Side-chain replacements in an antibody Fv against a MerR-type protein

The target was an HTH merR-type domain-containing protein from Lentilactobacillus, or possibly one domain of it.

Target sequence: MKLTLNETAARFNVTPAVIDDYIKNGLVPSRTDATAVADFDETDMYWMDMVHCFIENGSSIDDVKQLIKHCNI

Starting Fv, with heavy (H:) and light (L:) chains each numbered sequentially: VH: EVQLLESGGGLVQPGGSLRLSCAASGFTFSSYSMSWVRQAPGKGLEWVSAIFRGGDYTYYADSVKGRFTISRDNSKNTLYLQMNSLRAEDTAVYYCAKHQFYLDYWGQGTLVTVSS VL: DIQMTQSPSSLSASVGDRVTITCRASQSGIVLFNWYQQKPGKAPKLLIYAADRLESGVPSRFSGSGSGTDFTLTISSLQPEDFATYYCQQLDVGLRFTFGQGTKVEIK

The predicted pose of the binder on its target:
Amino acid sequence: MKLTLNETAARFNVTPAVIDDYIKNGLVPSRTDATAVADFDETDMYWMDMVHCFIENGSSIDDVKQLIKHCNI
Amino acid sequence: EVQLLESGGGLVQPGGSLRLSCAASGFTFSSYSMSWVRQAPGKGLEWVSAIFRGGDYTYYADSVKGRFTISRDNSKNTLYLQMNSLRAEDTAVYYCAKHQFYLDYWGQGTLVTVSS
Amino acid sequence: DIQMTQSPSSLSASVGDRVTITCRASQSGIVLFNWYQQKPGKAPKLLIYAADRLESGVPSRFSGSGSGTDFTLTISSLQPEDFATYYCQQLDVGLRFTFGQGTKVEIK
């Protein structure tokens, strides 16, 4: 099942700009095209949910970026 | 203190079914994704399944896809694994684990034996 | 799918020794890499996450390093309580969770 940007933002109770910010910062490794803002699949939802969980518990975007960046490559 | 307690394991014949439960306490269960991981006797660890905090997205290893169903009841702080069409290779200790990119808390496991 | 191969499969060492365990991936694509410790008859316990970050309560003698396809767990001065099996684990872009086969550490 694929979701639009607005449906995805609503699921996490955030604005679409927040979802776009996650993608721009490389926090959704399954989205290699930062300009593709629709058709989010279950793999995209996993990465977004995990990122969002860290943010809700007080981590910054940069904190999560460093966590993922340490293992990427 | 975080506690995870698995139950529902036992002896079952091939082709049979079992439902595992994991009772959670010591954290806000509804705020975290959860996983099942299994370990065959004398063998290593194998990830089985994960479920989102809201229960609306589920993920499975290829070896169990179509046979196992992960679910949760956030009002009861309980994680479930429905195992159908069981095979001898499903024999293992099944652990539930709190999931946030890594598995930071694990239960003590429940043994499932699939044997004729 | 990415396969993780640990080396060695087992080892014996004396208290105070420096112990090194390696884990190698069959291909690139790893996003997150973690280490777990499992003592006999017990559930696994998270030791290191994100390749080099110690979980809360883990002694500083444990350290992790590596990137890409090669990762290392080091115990700088082995203690009697470090007798256990150690597992590496990766999470790739496609949400495959893969564990290494384990390394059993025995105290001489």

All structures and binding outcomes here were predicted by computation, and none was measured.

The first variant combined L:p.Tyr49Ile in the framework with L:p.Leu91Trp in CDR-L3, for a predicted loss. The tryptophan kept contact with the target's Tyr46 and Trp47 and reached Met50, but the isoleucine only grazed target Leu67, which the tyrosine had rested against. Thinner coverage of that hydrophobic residue may have outweighed the new contact.

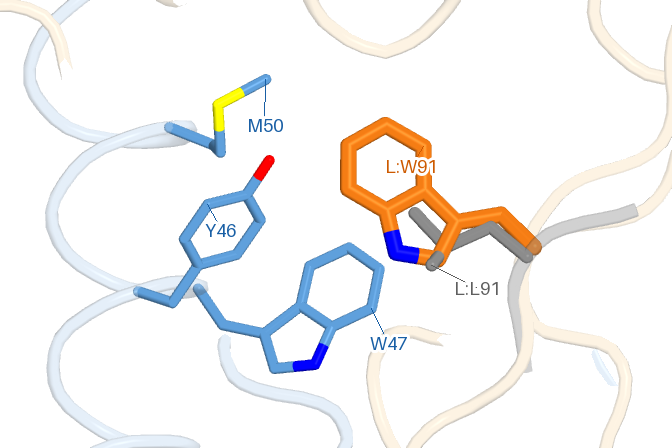
L:p.Leu91Trp near target Tyr46, Trp47 and Met50, with the old side chain gray, the new one orange and target residues blue. These views use one predicted model apiece and draw its polar contacts as dashes; a bond that most other predictions lack is treated as absent in the text.

H:p.Gly54Leu in CDR-H2 and L:p.Leu95Pro in CDR-L3 brought a predicted gain and were carried into the running best. Neither residue at H:54 touched the target steadily. The proline kept target Tyr46 but gave up Thr43 and Trp47, while the neighboring L:Gly94 gained a backbone hydrogen bond to Thr43. Proline restricts the backbone and may have shaped the loop favorably, although its effect was not isolated.

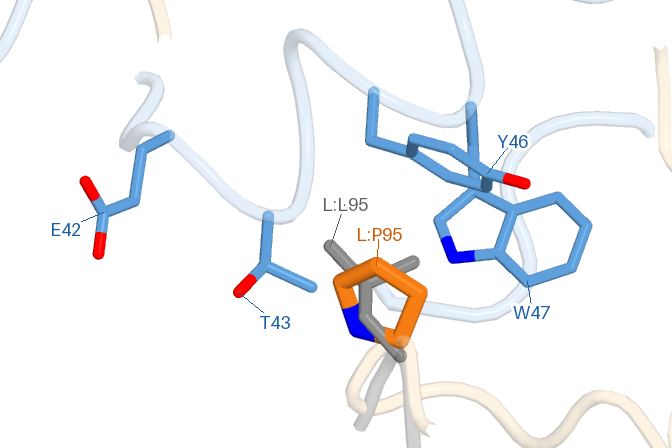
L:p.Leu95Pro near target Glu42, Thr43, Tyr46 and Trp47.

With L:p.Tyr49Phe and L:p.Pro95Arg, predicted binding was essentially unchanged, and the running best stood. Phenylalanine still covered target Leu67, suggesting that the hydroxyl was dispensable. Arginine formed a salt bridge with target Glu42 and a hydrogen bond to Thr43, but H:Tyr59 lost its own hold on Glu42, perhaps cancelling the benefit.

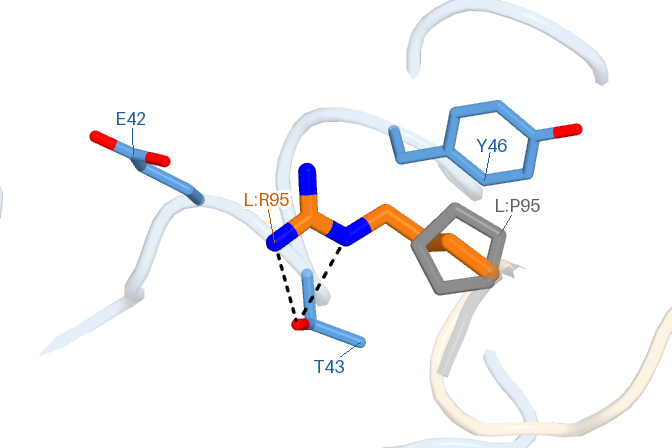
L:p.Pro95Arg near target Glu42, Thr43 and Tyr46.

A predicted gain followed H:p.Arg53Lys and H:p.Tyr57Phe in CDR-H2 together with L:p.Leu32Val in CDR-L1, and all three were retained. Lysine preserved the salt bridge to target Asp49 and also met Phe12. Phenylalanine traded target Arg11 for Met1 and Leu3, while H:Leu54 settled against Arg11. The valine, like the leucine, made only glancing contact. Better hydrophobic packing around CDR-H2 was a plausible cause.

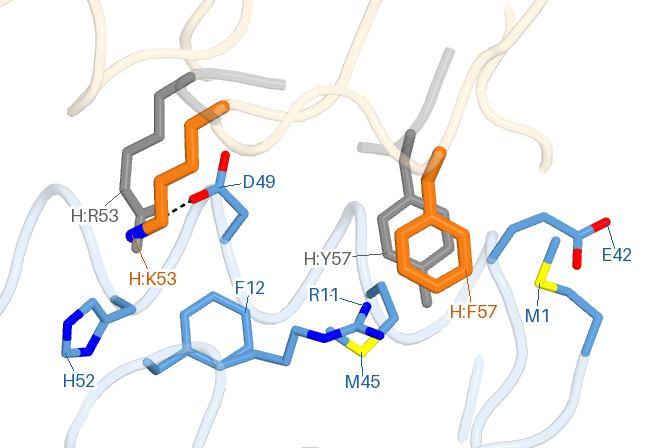
H:p.Tyr57Phe and H:p.Arg53Lys near target Met1, Arg11, Phe12, Glu42, Met45 and Asp49.

The next variant carried H:p.Tyr32Trp in CDR-H1 and L:p.Leu91Pro and L:p.Phe97Leu in CDR-L3, and suffered a large predicted loss. Tryptophan still touched target Cys53 and Asn57 but lacked the tyrosine's hydrogen bond to Asn57. H:Lys53 also abandoned target Asp49 for His52 and Glu56. The light-chain replacements kept their partners, so the altered polar contacts offered the most visible explanation.

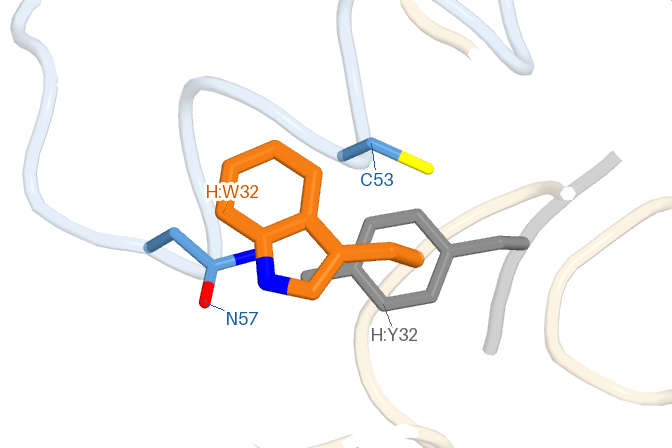
H:p.Tyr32Trp near target Cys53 and Asn57.

H:p.Leu54Pro, L:p.Tyr49Asp and L:p.Leu91Tyr together produced a predicted loss. Proline left target Arg11, and the new tyrosine touched Trp47 but not Tyr46. Aspartate, short and charged, was a poor chemical match for target Leu67 and scarcely reached it. Any of these could have contributed.

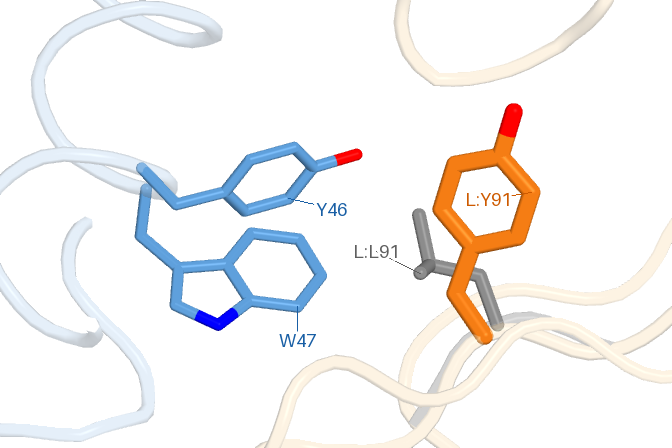
L:p.Leu91Tyr near target Tyr46 and Trp47.

For H:p.Tyr32Phe, H:p.Asp56Ser in CDR-H2 and L:p.Val32Ala, the result was a predicted loss. Without a hydroxyl, phenylalanine could not hydrogen-bond to target Asn57, and neutral serine could not keep the salt bridge with Arg11. The alanine shortened an already marginal side chain, so the missing polar bonds seemed the likelier cause.

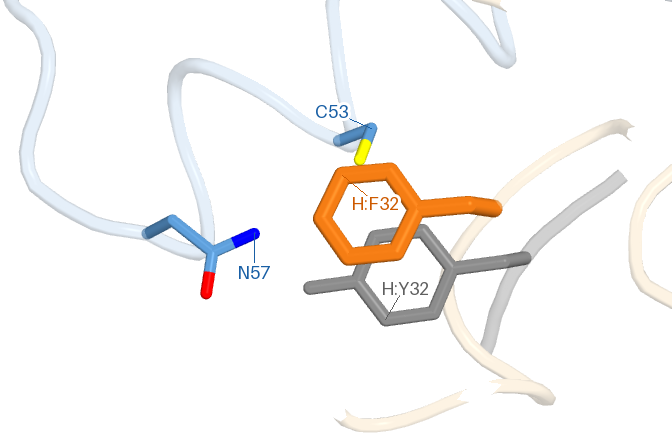
H:p.Tyr32Phe near target Cys53 and Asn57.

Combining H:p.Leu54Pro with L:p.Asp92Glu and L:p.Pro95Arg in CDR-L3 led to a large predicted loss. Before replacement, these positions had met target Arg11, Trp47 (faintly) and Tyr46, respectively. The variant could not be placed reliably on the target, so there were no new contacts to explain the result.

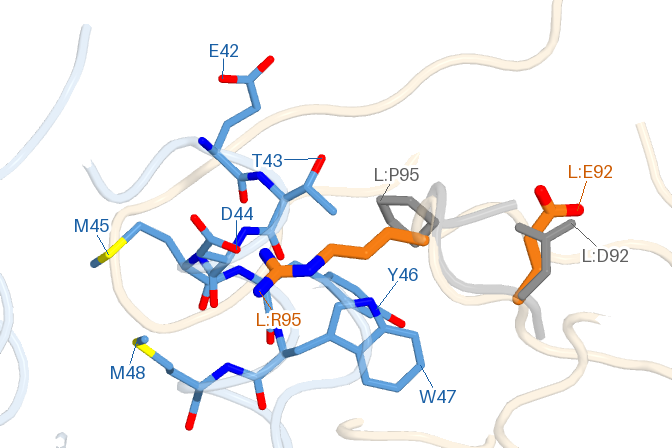
L:p.Pro95Arg and L:p.Asp92Glu, laid onto the earlier design's pose, near target Glu42 through Met48.

H:p.Leu54Lys, H:p.Phe57Arg and L:p.Gly94Asn in CDR-L3 gave a predicted loss. The lysine hydrogen-bonded to the backbone of target Arg11, and the asparagine kept the backbone bond to Thr43. The new arginine paired with target Glu42, but left Met1 and Leu3 and brought positive charge close to Arg11. Repulsion and poorer packing may have outweighed the salt bridge, and H:Ser33 also lost its hydrogen bond to target Asp49.

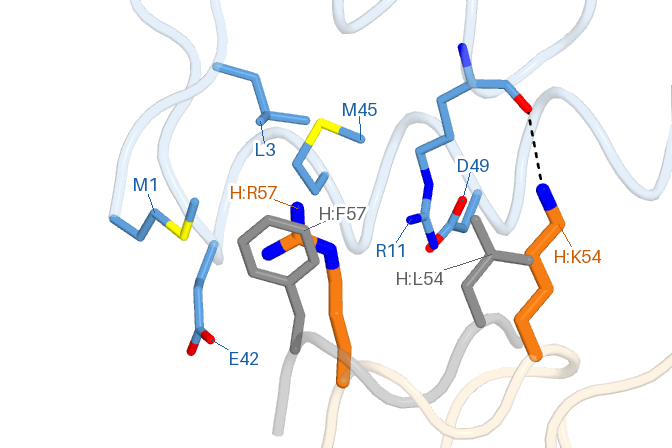
H:p.Phe57Arg and H:p.Leu54Lys near target Met1, Leu3, Arg11, Glu42, Met45 and Asp49.

Two CDR-L3 replacements, L:p.Val93Ile and L:p.Pro95Leu, resulted in a predicted loss. Isoleucine reached target Ile73 and leucine recovered Thr43 and Trp47, yet the backbone hydrogen bond from L:93 to Trp47 disappeared, as did the bond from H:Tyr59 to the backbone of Tyr46. Extra bulk apparently did not compensate.

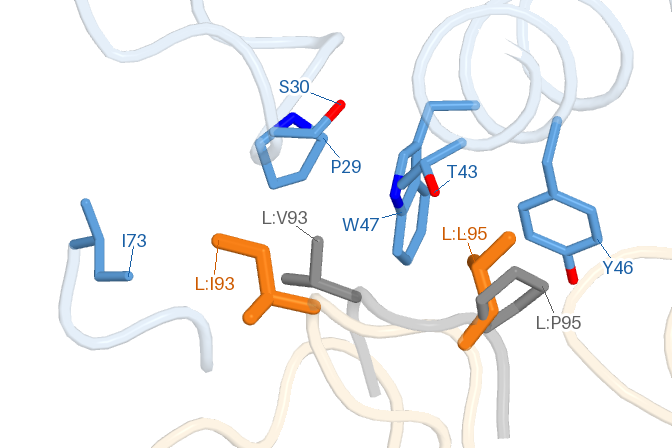
L:p.Val93Ile and L:p.Pro95Leu near target Pro29, Ser30, Thr43, Tyr46, Trp47 and Ile73.

A large predicted loss came with H:p.Leu54Lys and, in CDR-H3, H:p.His99Trp. Lysine again bonded to the backbone of target Arg11. Histidine had hydrogen-bonded to target Tyr46 and touched Met50, whereas tryptophan merely leaned on Tyr46, and H:Tyr59 lost its bond to that residue's backbone. The site probably suited a compact polar ring, though the lysine may have shared the blame.

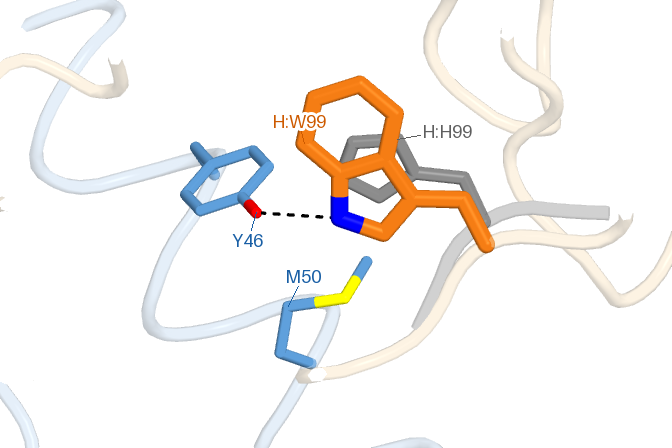
H:p.His99Trp near target Tyr46 and Met50.

H:p.Tyr59Trp in CDR-H2 and H:p.Gln100Met in CDR-H3 made no appreciable predicted difference and were not kept. Tryptophan stayed against target Glu42 and Tyr46 without the tyrosine's hydrogen bonds to their backbones. Methionine sat firmly against target Phe54, which glutamine had only brushed, and this hydrophobic contact may have offset the missing bonds.

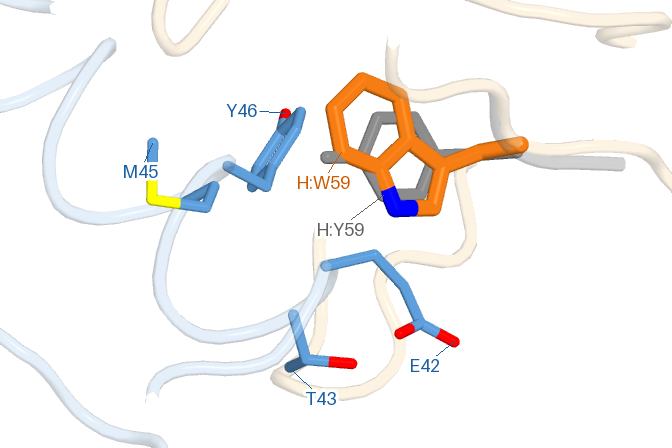
H:p.Tyr59Trp near target Glu42, Thr43, Met45 and Tyr46.

The variant with H:p.Tyr32Leu, L:p.Leu91Asn and L:p.Pro95Tyr showed a predicted loss. Leucine lost target Asn57 and hardly reached Cys53. Asparagine exchanged packing against target Tyr46 for a hydrogen bond, and the new tyrosine touched Thr43, but L:Gly94 lost its backbone bond there. The new contacts seemingly repaid less than was surrendered.

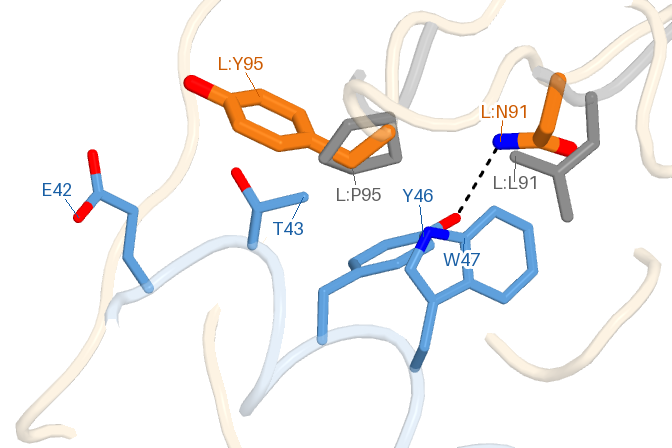
L:p.Leu91Asn and L:p.Pro95Tyr near target Glu42, Thr43, Tyr46 and Trp47.

In CDR-L2, L:p.Asp52Ser and L:p.Arg53Asn left predicted binding about level and were set aside. Serine dropped the hydrogen bond to target His70, and asparagine no longer lay against Leu67. Those contacts therefore appeared to contribute little.

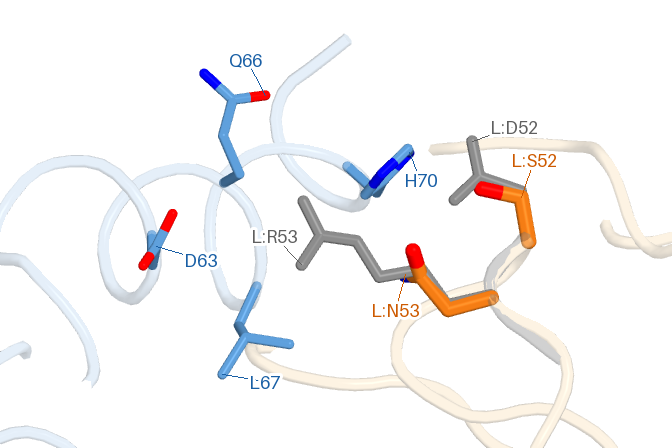
L:p.Arg53Asn and L:p.Asp52Ser near target Asp63, Gln66, Leu67 and His70.

H:p.Phe52Leu and H:p.Lys53Arg in CDR-H2 yielded a predicted gain and became part of the running best. Leucine kept target Met45 and Asp49 and picked up Tyr46, while the restored arginine maintained the Asp49 salt bridge. Both positions let go of target Phe12, and H:Phe101 traded Val51 for Ile68. The smaller leucine may have fitted the helix better, though the contacts did not clearly account for the gain.

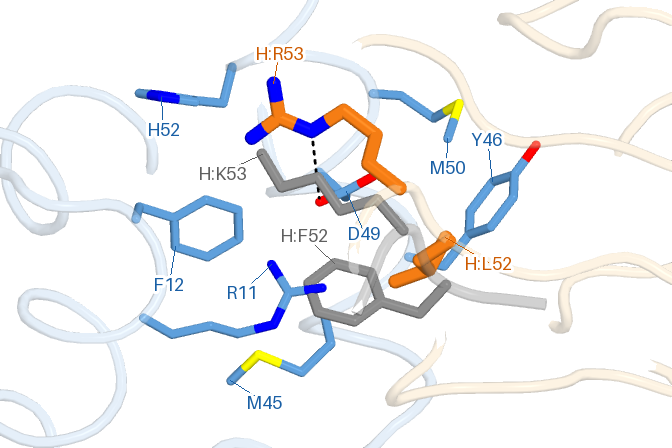
H:p.Phe52Leu and H:p.Lys53Arg near target Arg11, Phe12, Met45, Tyr46 and Asp49.

H:p.Phe57Tyr, paired with H:p.Phe101Leu in CDR-H3, caused no clear predicted change, so neither was adopted. Tyrosine gave up only target Met1. Leucine lost target Val64, Leu67 and Ile68 but kept Trp47, Met50 and Phe54, which suggested that this part of the hydrophobic patch mattered more.

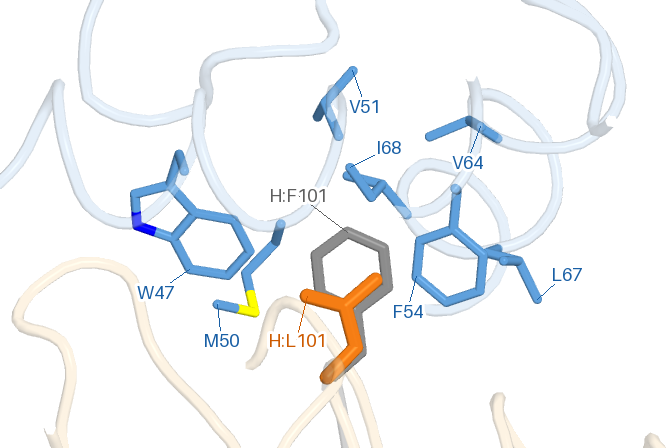
H:p.Phe101Leu near target Trp47, Met50, Phe54, Val64, Leu67 and Ile68.

The best design overall showed a large predicted gain over the start, with a confidently modelled interface. It carried H:p.Phe52Leu, H:p.Gly54Leu, H:p.Tyr57Phe, L:p.Leu32Val and L:p.Leu95Pro, while H:53 had returned to arginine.

Final sequence: VH: EVQLLESGGGLVQPGGSLRLSCAASGFTFSSYSMSWVRQAPGKGLEWVSAILRLGDFTYYADSVKGRFTISRDNSKNTLYLQMNSLRAEDTAVYYCAKHQFYLDYWGQGTLVTVSS VL: DIQMTQSPSSLSASVGDRVTITCRASQSGIVVFNWYQQKPGKAPKLLIYAADRLESGVPSRFSGSGSGTDFTLTISSLQPEDFATYYCQQLDVGPRFTFGQGTKVEIK

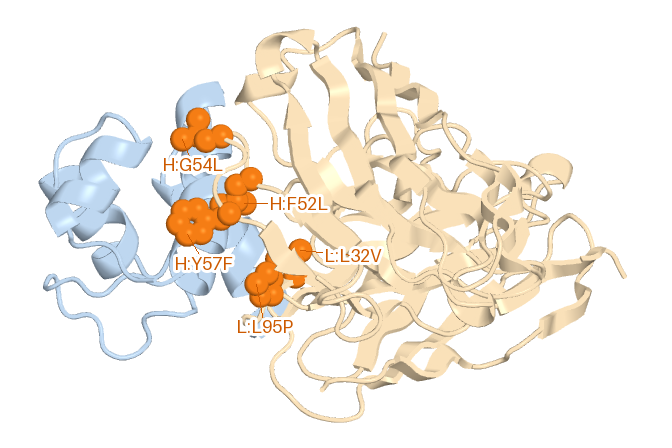
The final complex, with the target pale blue, the binder pale orange and side chains that differ from the start as orange spheres.

Because replacements always came in groups, the preferences at individual positions remained inferences. The predictions favored hydrophobic coverage of the target helix bearing Met45, Tyr46, Trp47, Met50 and Phe54, using leucine at H:52 and L:91, phenylalanine or leucine at H:101, and an uncharged aromatic ring at H:57. They also favored an aromatic ring at L:49 against target Leu67 and leucine at H:54 against Arg11.

The favored polar contacts joined H:Ser33 and a basic H:53 to target Asp49, H:Asp56 to Arg11, H:Tyr32 to Asn57, and H:His99 to Tyr46. In CDR-L3, Val93, Gly94 and Pro95 went with backbone hydrogen bonds to target Trp47 and Thr43. The predictions argued against adding positive charge at H:54 or H:57 near target Arg11, putting proline at H:54 or tryptophan at H:99, shortening L:49, and replacing H:Tyr32 or L:Leu91.